The target was a DUF86-containing protein from Rhodospirillales.

Target sequence (possibly a single domain): MRAMTQKDWRVRVEDMLEAIDRIESYVDGMNTAQFVADSRTQDAVIRNLEILGEASKRIPFDIIQRHPELPWSRIGDMRNILVHEYHSVDPEIILDAARNDLPPLVAPLKTLLADKG

Starting binder: PPPRYRGLTPADQALAWHLLPYQLEVQALARAGDRGSFEEQVRERRAEFASRGVSPRTRARFDRLVARLRARL

Folding the sequences together gives this model.
Amino acid sequence: MRAMTQKDWRVRVEDMLEAIDRIESYVDGMNTAQFVADSRTQDAVIRNLEILGEASKRIPFDIIQRHPELPWSRIGDMRNILVHEYHSVDPEIILDAARNDLPPLVAPLKTLLADKG
Amino acid sequence: PPPRYRGLTPADQALAWHLLPYQLEVQALARAGDRGSFEEQVRERRAEFASRGVSPRTRARFDRLVARLRARL
Repeated sequence: MRAMTQKDWRVRVEDMLEAIDRIESYVDGMNTAQFVADSRTQDAVIRNLEILGEASKRIPFDIIQRHPELPWSRIGDMRNILVHEYHSVDPEIILDAARNDLPPLVAPLKTLLADKG
Repeated sequence: PPPRYRGLTPADQALAWHLLPYQLEVQALARAGDRGSFEEQVRERRAEFASRGVSPRTRARFDRLVARLRARL
């Protein structure tokens, strides 16, 4: 069994940060009605939520244990729900999560990149 | 985790991220037309939020969705 290298897991954290940044860019300036009517933007947001969740699943358990301020299991749960149930989820719920749940992850994720250990 | 981080309730952090599954629970019940189960689940989630000290901002996010769904029932 191989342990993930320091470089590999930091790349996954960078992928998470990039996915969050893309989502923020896609919804910037949109109100709820605009987002609900824009299936292309909805698909792009869901795609990047999937990328976020997949990257988080590749983070080693010892790193996860050292950073309980990040909601690791919930990020994975969100991705699983959205990949399998996305057509049944009201778009306003997706937008609410993107605007309220993702930005608070940025600072802790950046702090994690500074973790030497 | 370090001892000073034990004063931060993991439930408060996780409940901000728990909100999506709770939103989907009540959305599914509302779509099914199951008013009884919908109201029961809303009550249980609100009681859980109160017992865990969930922030007013997070409670408001849930309550806004509930109001919209209830109006469609």

All structures and binding effects described here were computed, not measured.

## Design 1: Q13F/L20F

Q13F/L20F left predicted binding essentially unchanged, and the starting binder remained the working design. Binder L20 had packed against target M78, whereas the larger F20 also reached I81, L82 and I93. Binder position 13 traded a hydrogen bond to the target's E69 backbone for packing on P104, so gains and losses may have cancelled.

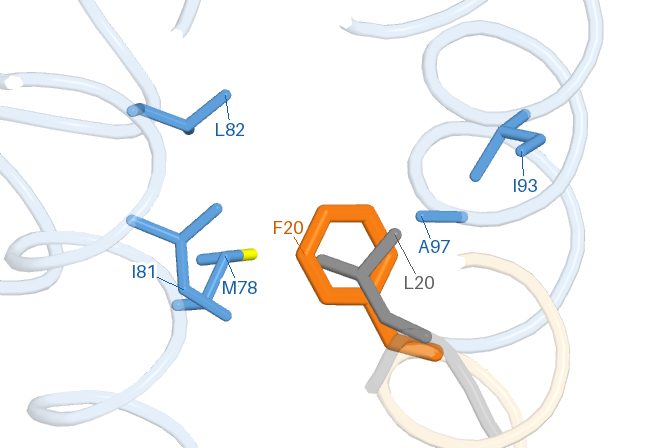
L20F beside target M78, I81, L82 and I93, with the old side chain gray, the new one orange and target residues blue. Only one of the repeated predictions is pictured each time, with dashes for its possible hydrogen bonds; the text counts only contacts that most of the models share.

## Design 2: H18Y/L20I/Q23M

H18Y/L20I/Q23M made little difference to the modelled interface and was not kept. Binder Y18 and M23 still lay against target R74 and I93, respectively, but the hydrogen bonds to R74 and D96 were gone. Binder position 20 switched from target M78 to A97. The contacts do not explain why these losses were tolerated.

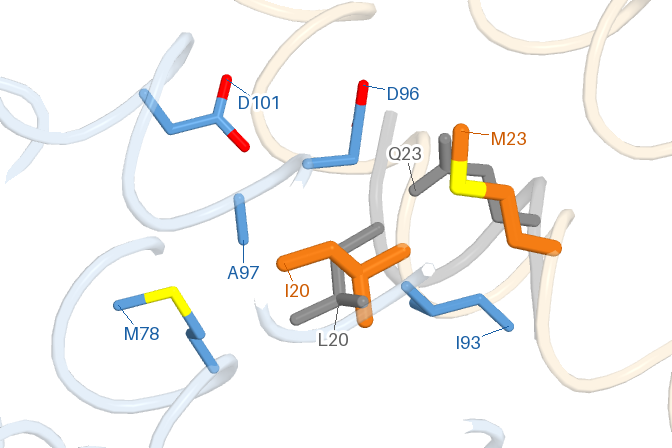
L20I and Q23M near target M78, I93, D96 and A97.

## Design 3: Y5F/L20F

Y5F/L20F was predicted to stabilize the complex and became the working design. In a binder loop, Y5 had lacked a consistent partner, while F5 settled against target N100, P103 and P104. Removing the hydroxyl plausibly suited the nonpolar proline rings. Binder F20 again extended from target M78 to I81, L82 and I93, although neither substitution was tested alone.

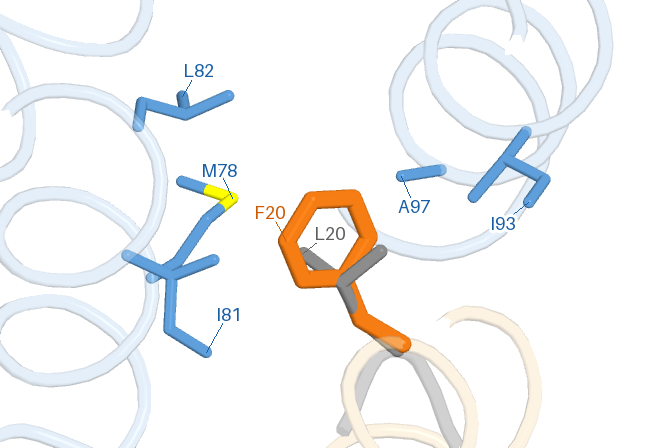
L20F among target M78, I81, L82 and I93.

## Design 4: A16N/R61H

With A16N/R61H, the modelled interface deteriorated sharply, and the pair was dropped. Binder A16 had only grazed target D101, but R61, in helix 4, had formed salt bridges with D96 and D101. Histidine, shorter and mostly neutral, would probably not sustain them. The variant could not be placed reliably, leaving its contacts unknown.

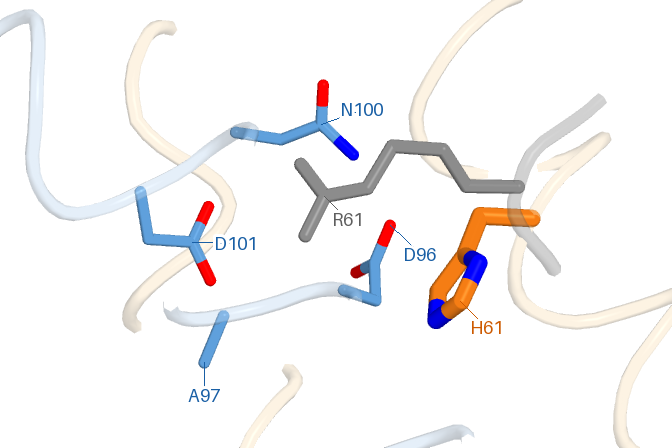
R61H near target D96, N100 and D101.

## Design 5: W17L/H18E

Predicted binding improved with W17L/H18E, and both helix 2 substitutions were carried forward. Binder H18 had hydrogen-bonded to target R74, and E18 formed a salt bridge with it instead. The smaller binder L17 retained target R74, I75, M78 and D101 while giving up P71, L102 and L105. The backbone of binder A14 also gained a hydrogen bond to target R74. Charge pairing, an easier fit or both may have helped.

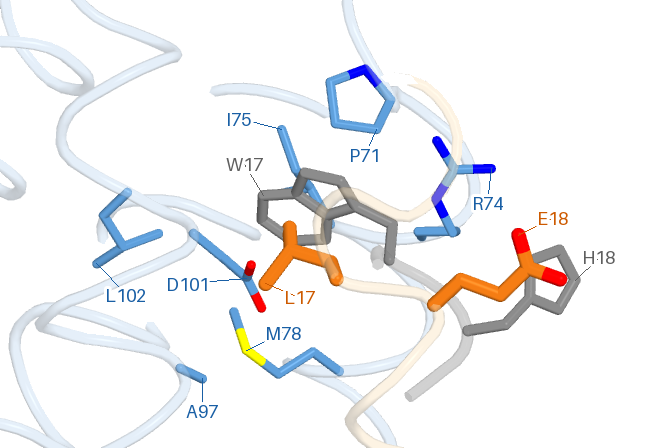
W17L and H18E beside target R74, I75, M78 and D101.

## Design 6: R4Y/R61Y

R4Y/R61Y greatly reduced predicted binding and was discarded. Binder R4 had hydrogen-bonded to the backbone of target R99, while binder R61 had paired with target D96 and D101. No dependable structure emerged, but neutral tyrosine cannot form those salt bridges, a likely part of the cost.

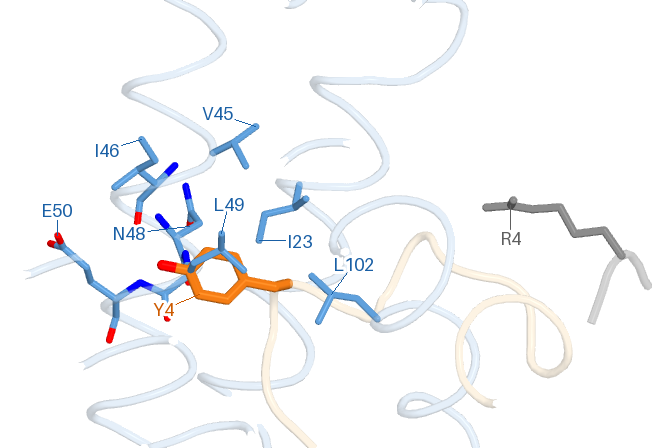
R4Y, with the variant overlaid on the earlier design's pose, near target V45, I46, L49 and E50.

## Design 7: A16L/Q23R

The modelled interaction became much weaker with A16L/Q23R, so neither was kept. Binder A16 had rested on target P71, its backbone hydrogen-bonded to R74. Binder Q23 had packed against target I93 and hydrogen-bonded to D96. Larger side chains may have crowded these sites, though the variant's placement was too uncertain to tell.

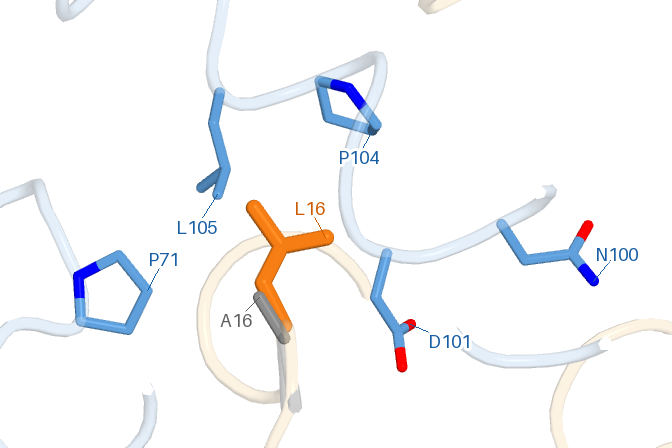
A16L near target P71, D101, P104 and L105.

## Design 8: P2G/R61S

P2G/R61S was predicted to destabilize the complex substantially and was set aside. Binder S61 only brushed target D96 and N100, with none of arginine's salt bridges. Binder position 2 went from no regular contact to a glancing one with target E24, making the lost charge and reach at 61 the likelier cause.

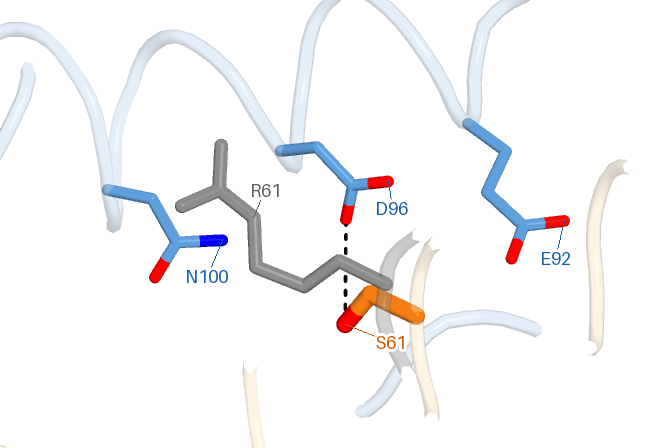
R61S, with the old binder overlaid on the new pose, near target E92, D96 and N100.

## Design 9: R4E/L65Y

Predicted binding held level with R4E/L65Y, and the working design stood. Binder L65 had contacted target I93, and Y65 added packing on D90 and E92 plus a hydrogen bond to D90. Binder E4 lacked arginine's hydrogen bond to the target's R99 backbone, which may have offset the gain.

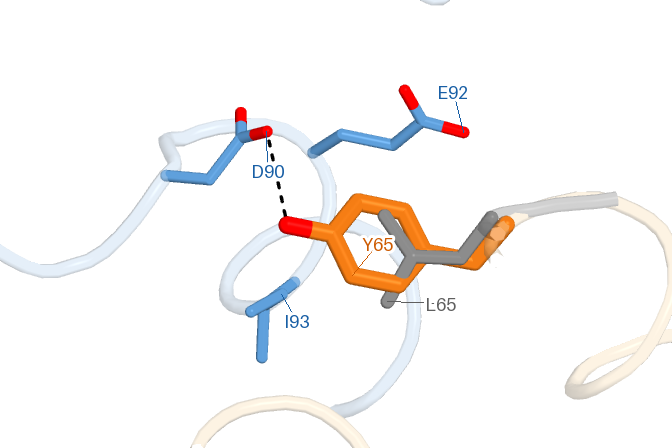
L65Y beside target D90, E92 and I93.

## Design 10: P2L/F20A

P2L/F20A markedly weakened the modelled interaction and was rejected. Binder F20 had covered target M78, I81, L82 and I93, whereas alanine scarcely reached I93. Binder position 2 had no lasting contact before or after, so the loss probably came from uncovering this hydrophobic patch.

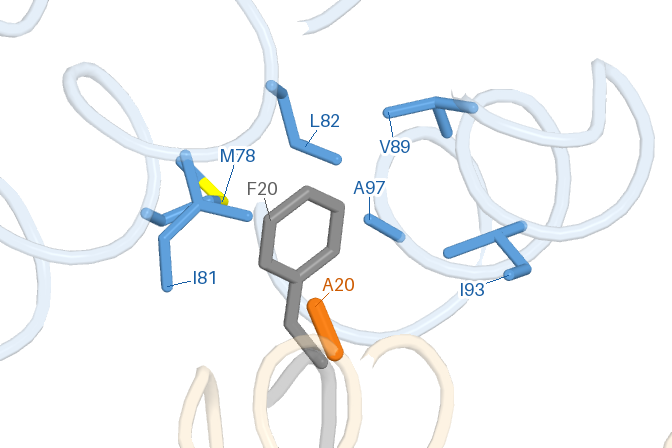
F20A facing target M78, I81, L82 and I93.

## Design 11: Q13F/L17W/Q27N

Under Q13F/L17W/Q27N, the modelled interface deteriorated severely, and none was retained. Binder F13 gained packing on target P104, and the restored tryptophan recovered target P71, L102 and L105. The shorter binder N27 kept a hydrogen bond to the target's S88 backbone but lost D90, while binder A14 lost its bond to target R74. The added packing apparently did not compensate, but no single substitution could be blamed.

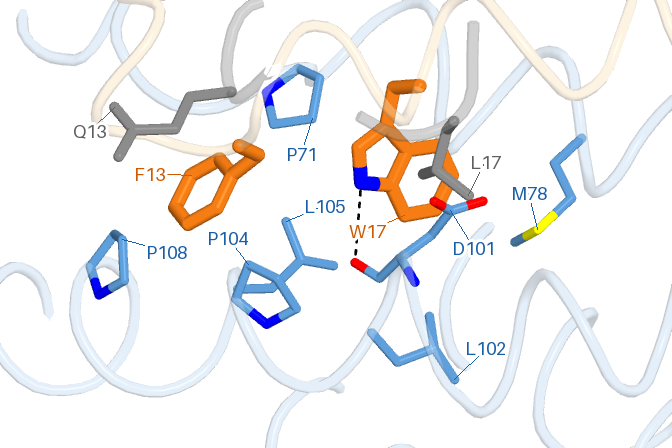
L17W and Q13F near target P71, L102, P104 and L105.

## Design 12: L19F/P21I/A28R

The modelled interaction grew stronger with L19F/P21I/A28R, which became the working design. Binder P21 had made no stable contact, whereas I21 packed against target R74, D77 and I81. Removing proline may also have regularized helix 2, where binder F20 now reached target L49, I94 and A97. Binder F19 only skimmed target D96 and D101, as binder R28 did target E85. The contacts thus pointed toward P21I, although its effect was not isolated.

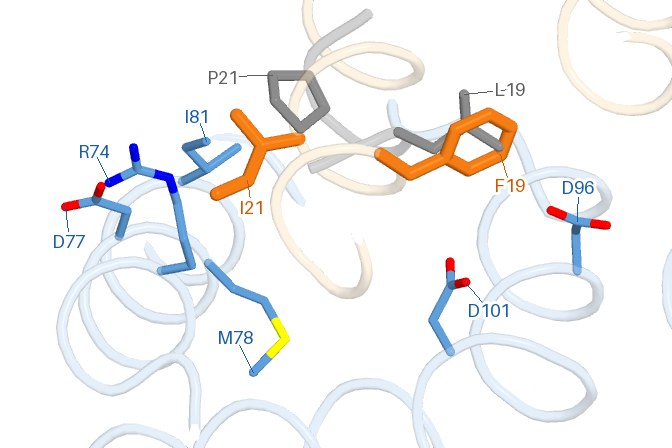
P21I and L19F near target R74, D77, I81, D96 and D101.

## Design 13: R6M/R61T

Predicted binding fell steeply with R6M/R61T, which was not adopted. Binder position 6 had no persistent partner in either form. Binder T61 made only marginal contact with target D96, again suggesting that a short, neutral side chain could not replace the salt bridges to D96 and D101.

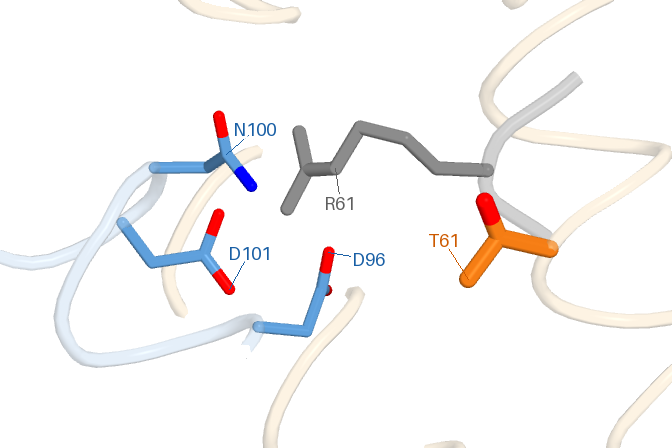
R61T facing target D96, N100 and D101.

## Design 14: L24V/L65G

L24V/L65G had no clear effect on predicted binding and was not carried forward. Both binder positions lost target I93, although V24 still met target I81 and V89. Elsewhere, binder E18 lost its salt bridge, while binder R4 and A14 regained hydrogen bonds to target R99 and R74, respectively, perhaps in compensation.

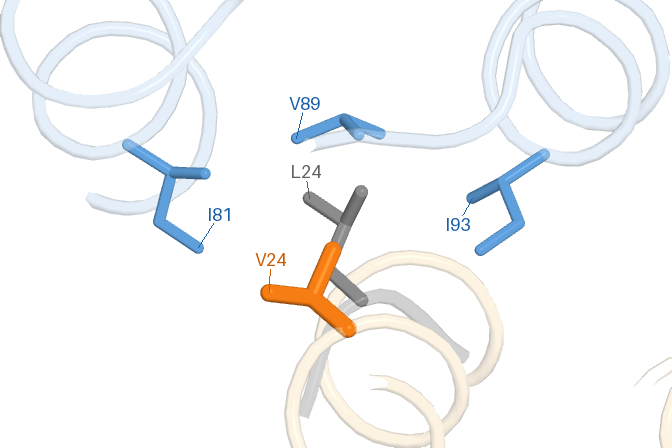
L24V beside target I81, V89 and I93.

## Design 15: F20V/R28H

F20V/R28H was predicted to destabilize the complex, leaving the working design in place. Binder V20 kept target M78 and A97 and added D101, but lost L49, I93 and I94. Binder position 28 stayed at the fringe of target E85, so valine's shorter reach across the hydrophobic patch was the more plausible explanation.

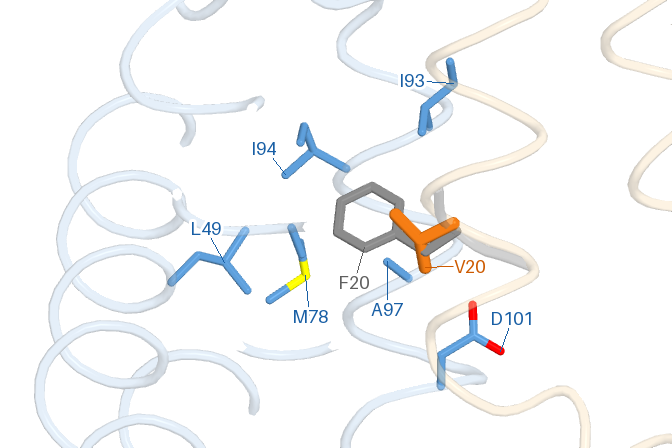
F20V among target L49, M78, I93, I94 and A97.

## Design 16: E18W/R31L

A large drop in predicted binding followed E18W/R31L, and both were discarded. Binder W18 still lay against target R74 but could not supply glutamate's salt bridge. Binder R31 had packed on target S88, which leucine hardly reached. Either loss, or tryptophan's bulk, could have contributed.

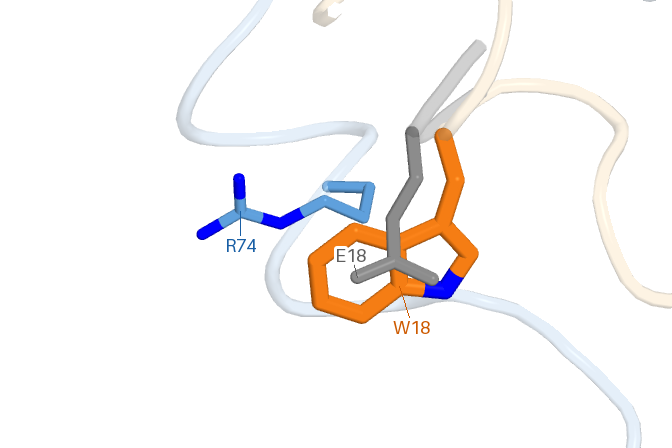
E18W beside target R74.

## Design 17: E18K/R61L

E18K/R61L made the modelled interaction far weaker and was dropped. Binder E18 had paired with target R74, and binder R61 with target D96 and D101. Lysine would be expected to repel the target's arginine, and leucine offers the aspartates no countercharge. Without a trustworthy bound structure, both explanations remained inferences.

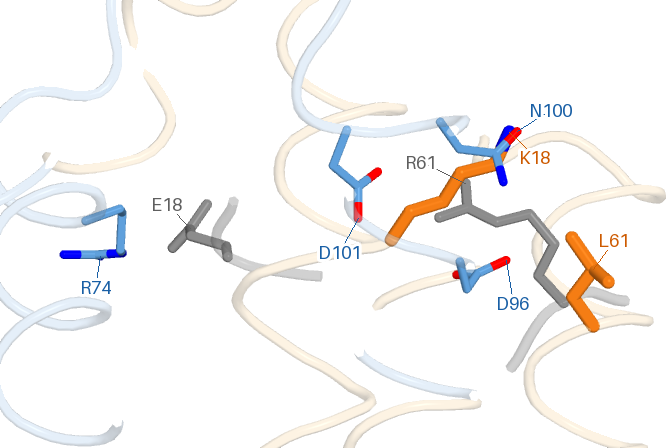
R61L and E18K, with the variant overlaid on the earlier design's pose, near target R74, D96 and D101.

## Design 18: L8M/R68K

With L8M/R68K, predicted binding was about the same, and the working design was retained. Binder K68 preserved the salt bridges to target D90 and E92 despite losing packing on E92, suggesting that positive charge sufficed here. Binder M8 turned a faint contact with target P104 into fuller packing.

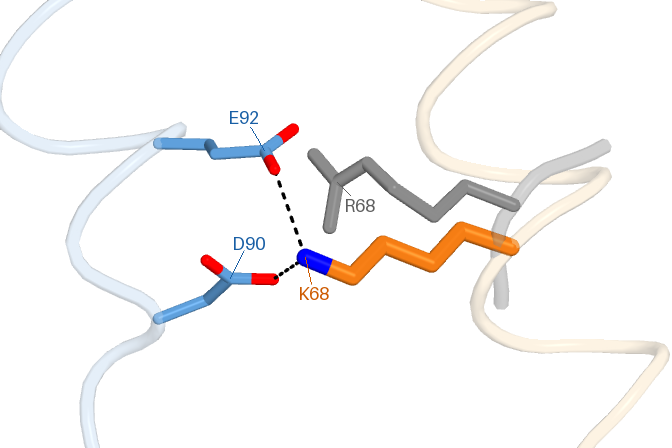
R68K beside target D90 and E92.

## The final design and the target's preferences

Design 12 was the best overall, with predicted binding greatly improved over the start and a confidently modelled interface. It carried Y5F/W17L/H18E/L19F/L20F/P21I/A28R.

Final binder: PPPRFRGLTPADQALALEFFIYQLEVQRLARAGDRGSFEEQVRERRAEFASRGVSPRTRARFDRLVARLRARL

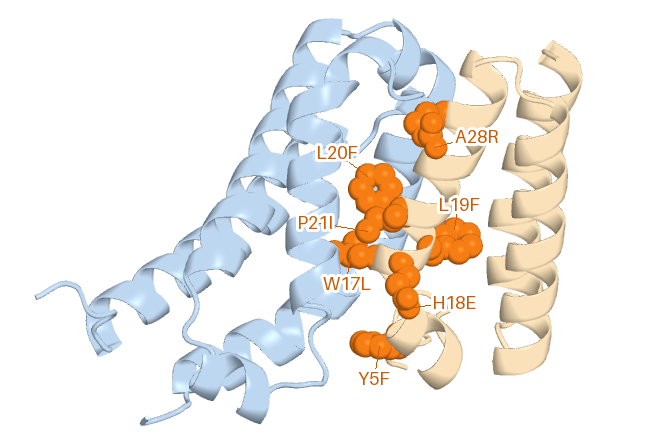
The final complex, with the target pale blue, the binder pale orange and side chains that differ from the start as orange spheres.

The predictions favored a hydrophobic face on binder helix 2. A large aromatic, F20, covered target L49, M78, I93, I94 and A97, flanked by the binder's aliphatic L17, I21 and L24. Polar binder residues bordered this face: acidic E18 paired with target R74, while Q23 and Q27 hydrogen-bonded to target D96 and the S88 backbone, respectively.

On binder helix 4, the predictions favored positive charge, above all R61 opposite target D96 and D101. Every replacement there accompanied a large predicted loss, though always alongside another substitution. Binder position 68 accepted arginine or lysine opposite target D90 and E92, and binder position 65 tolerated both glycine and tyrosine.

The clearest things to avoid in the binder were replacing R61 and shrinking F20 to alanine or valine. The predictions also disfavored designs with lysine or tryptophan at 18, larger residues at 16, arginine at 23, asparagine at 27 or leucine at 31, although accompanying substitutions left their individual costs uncertain.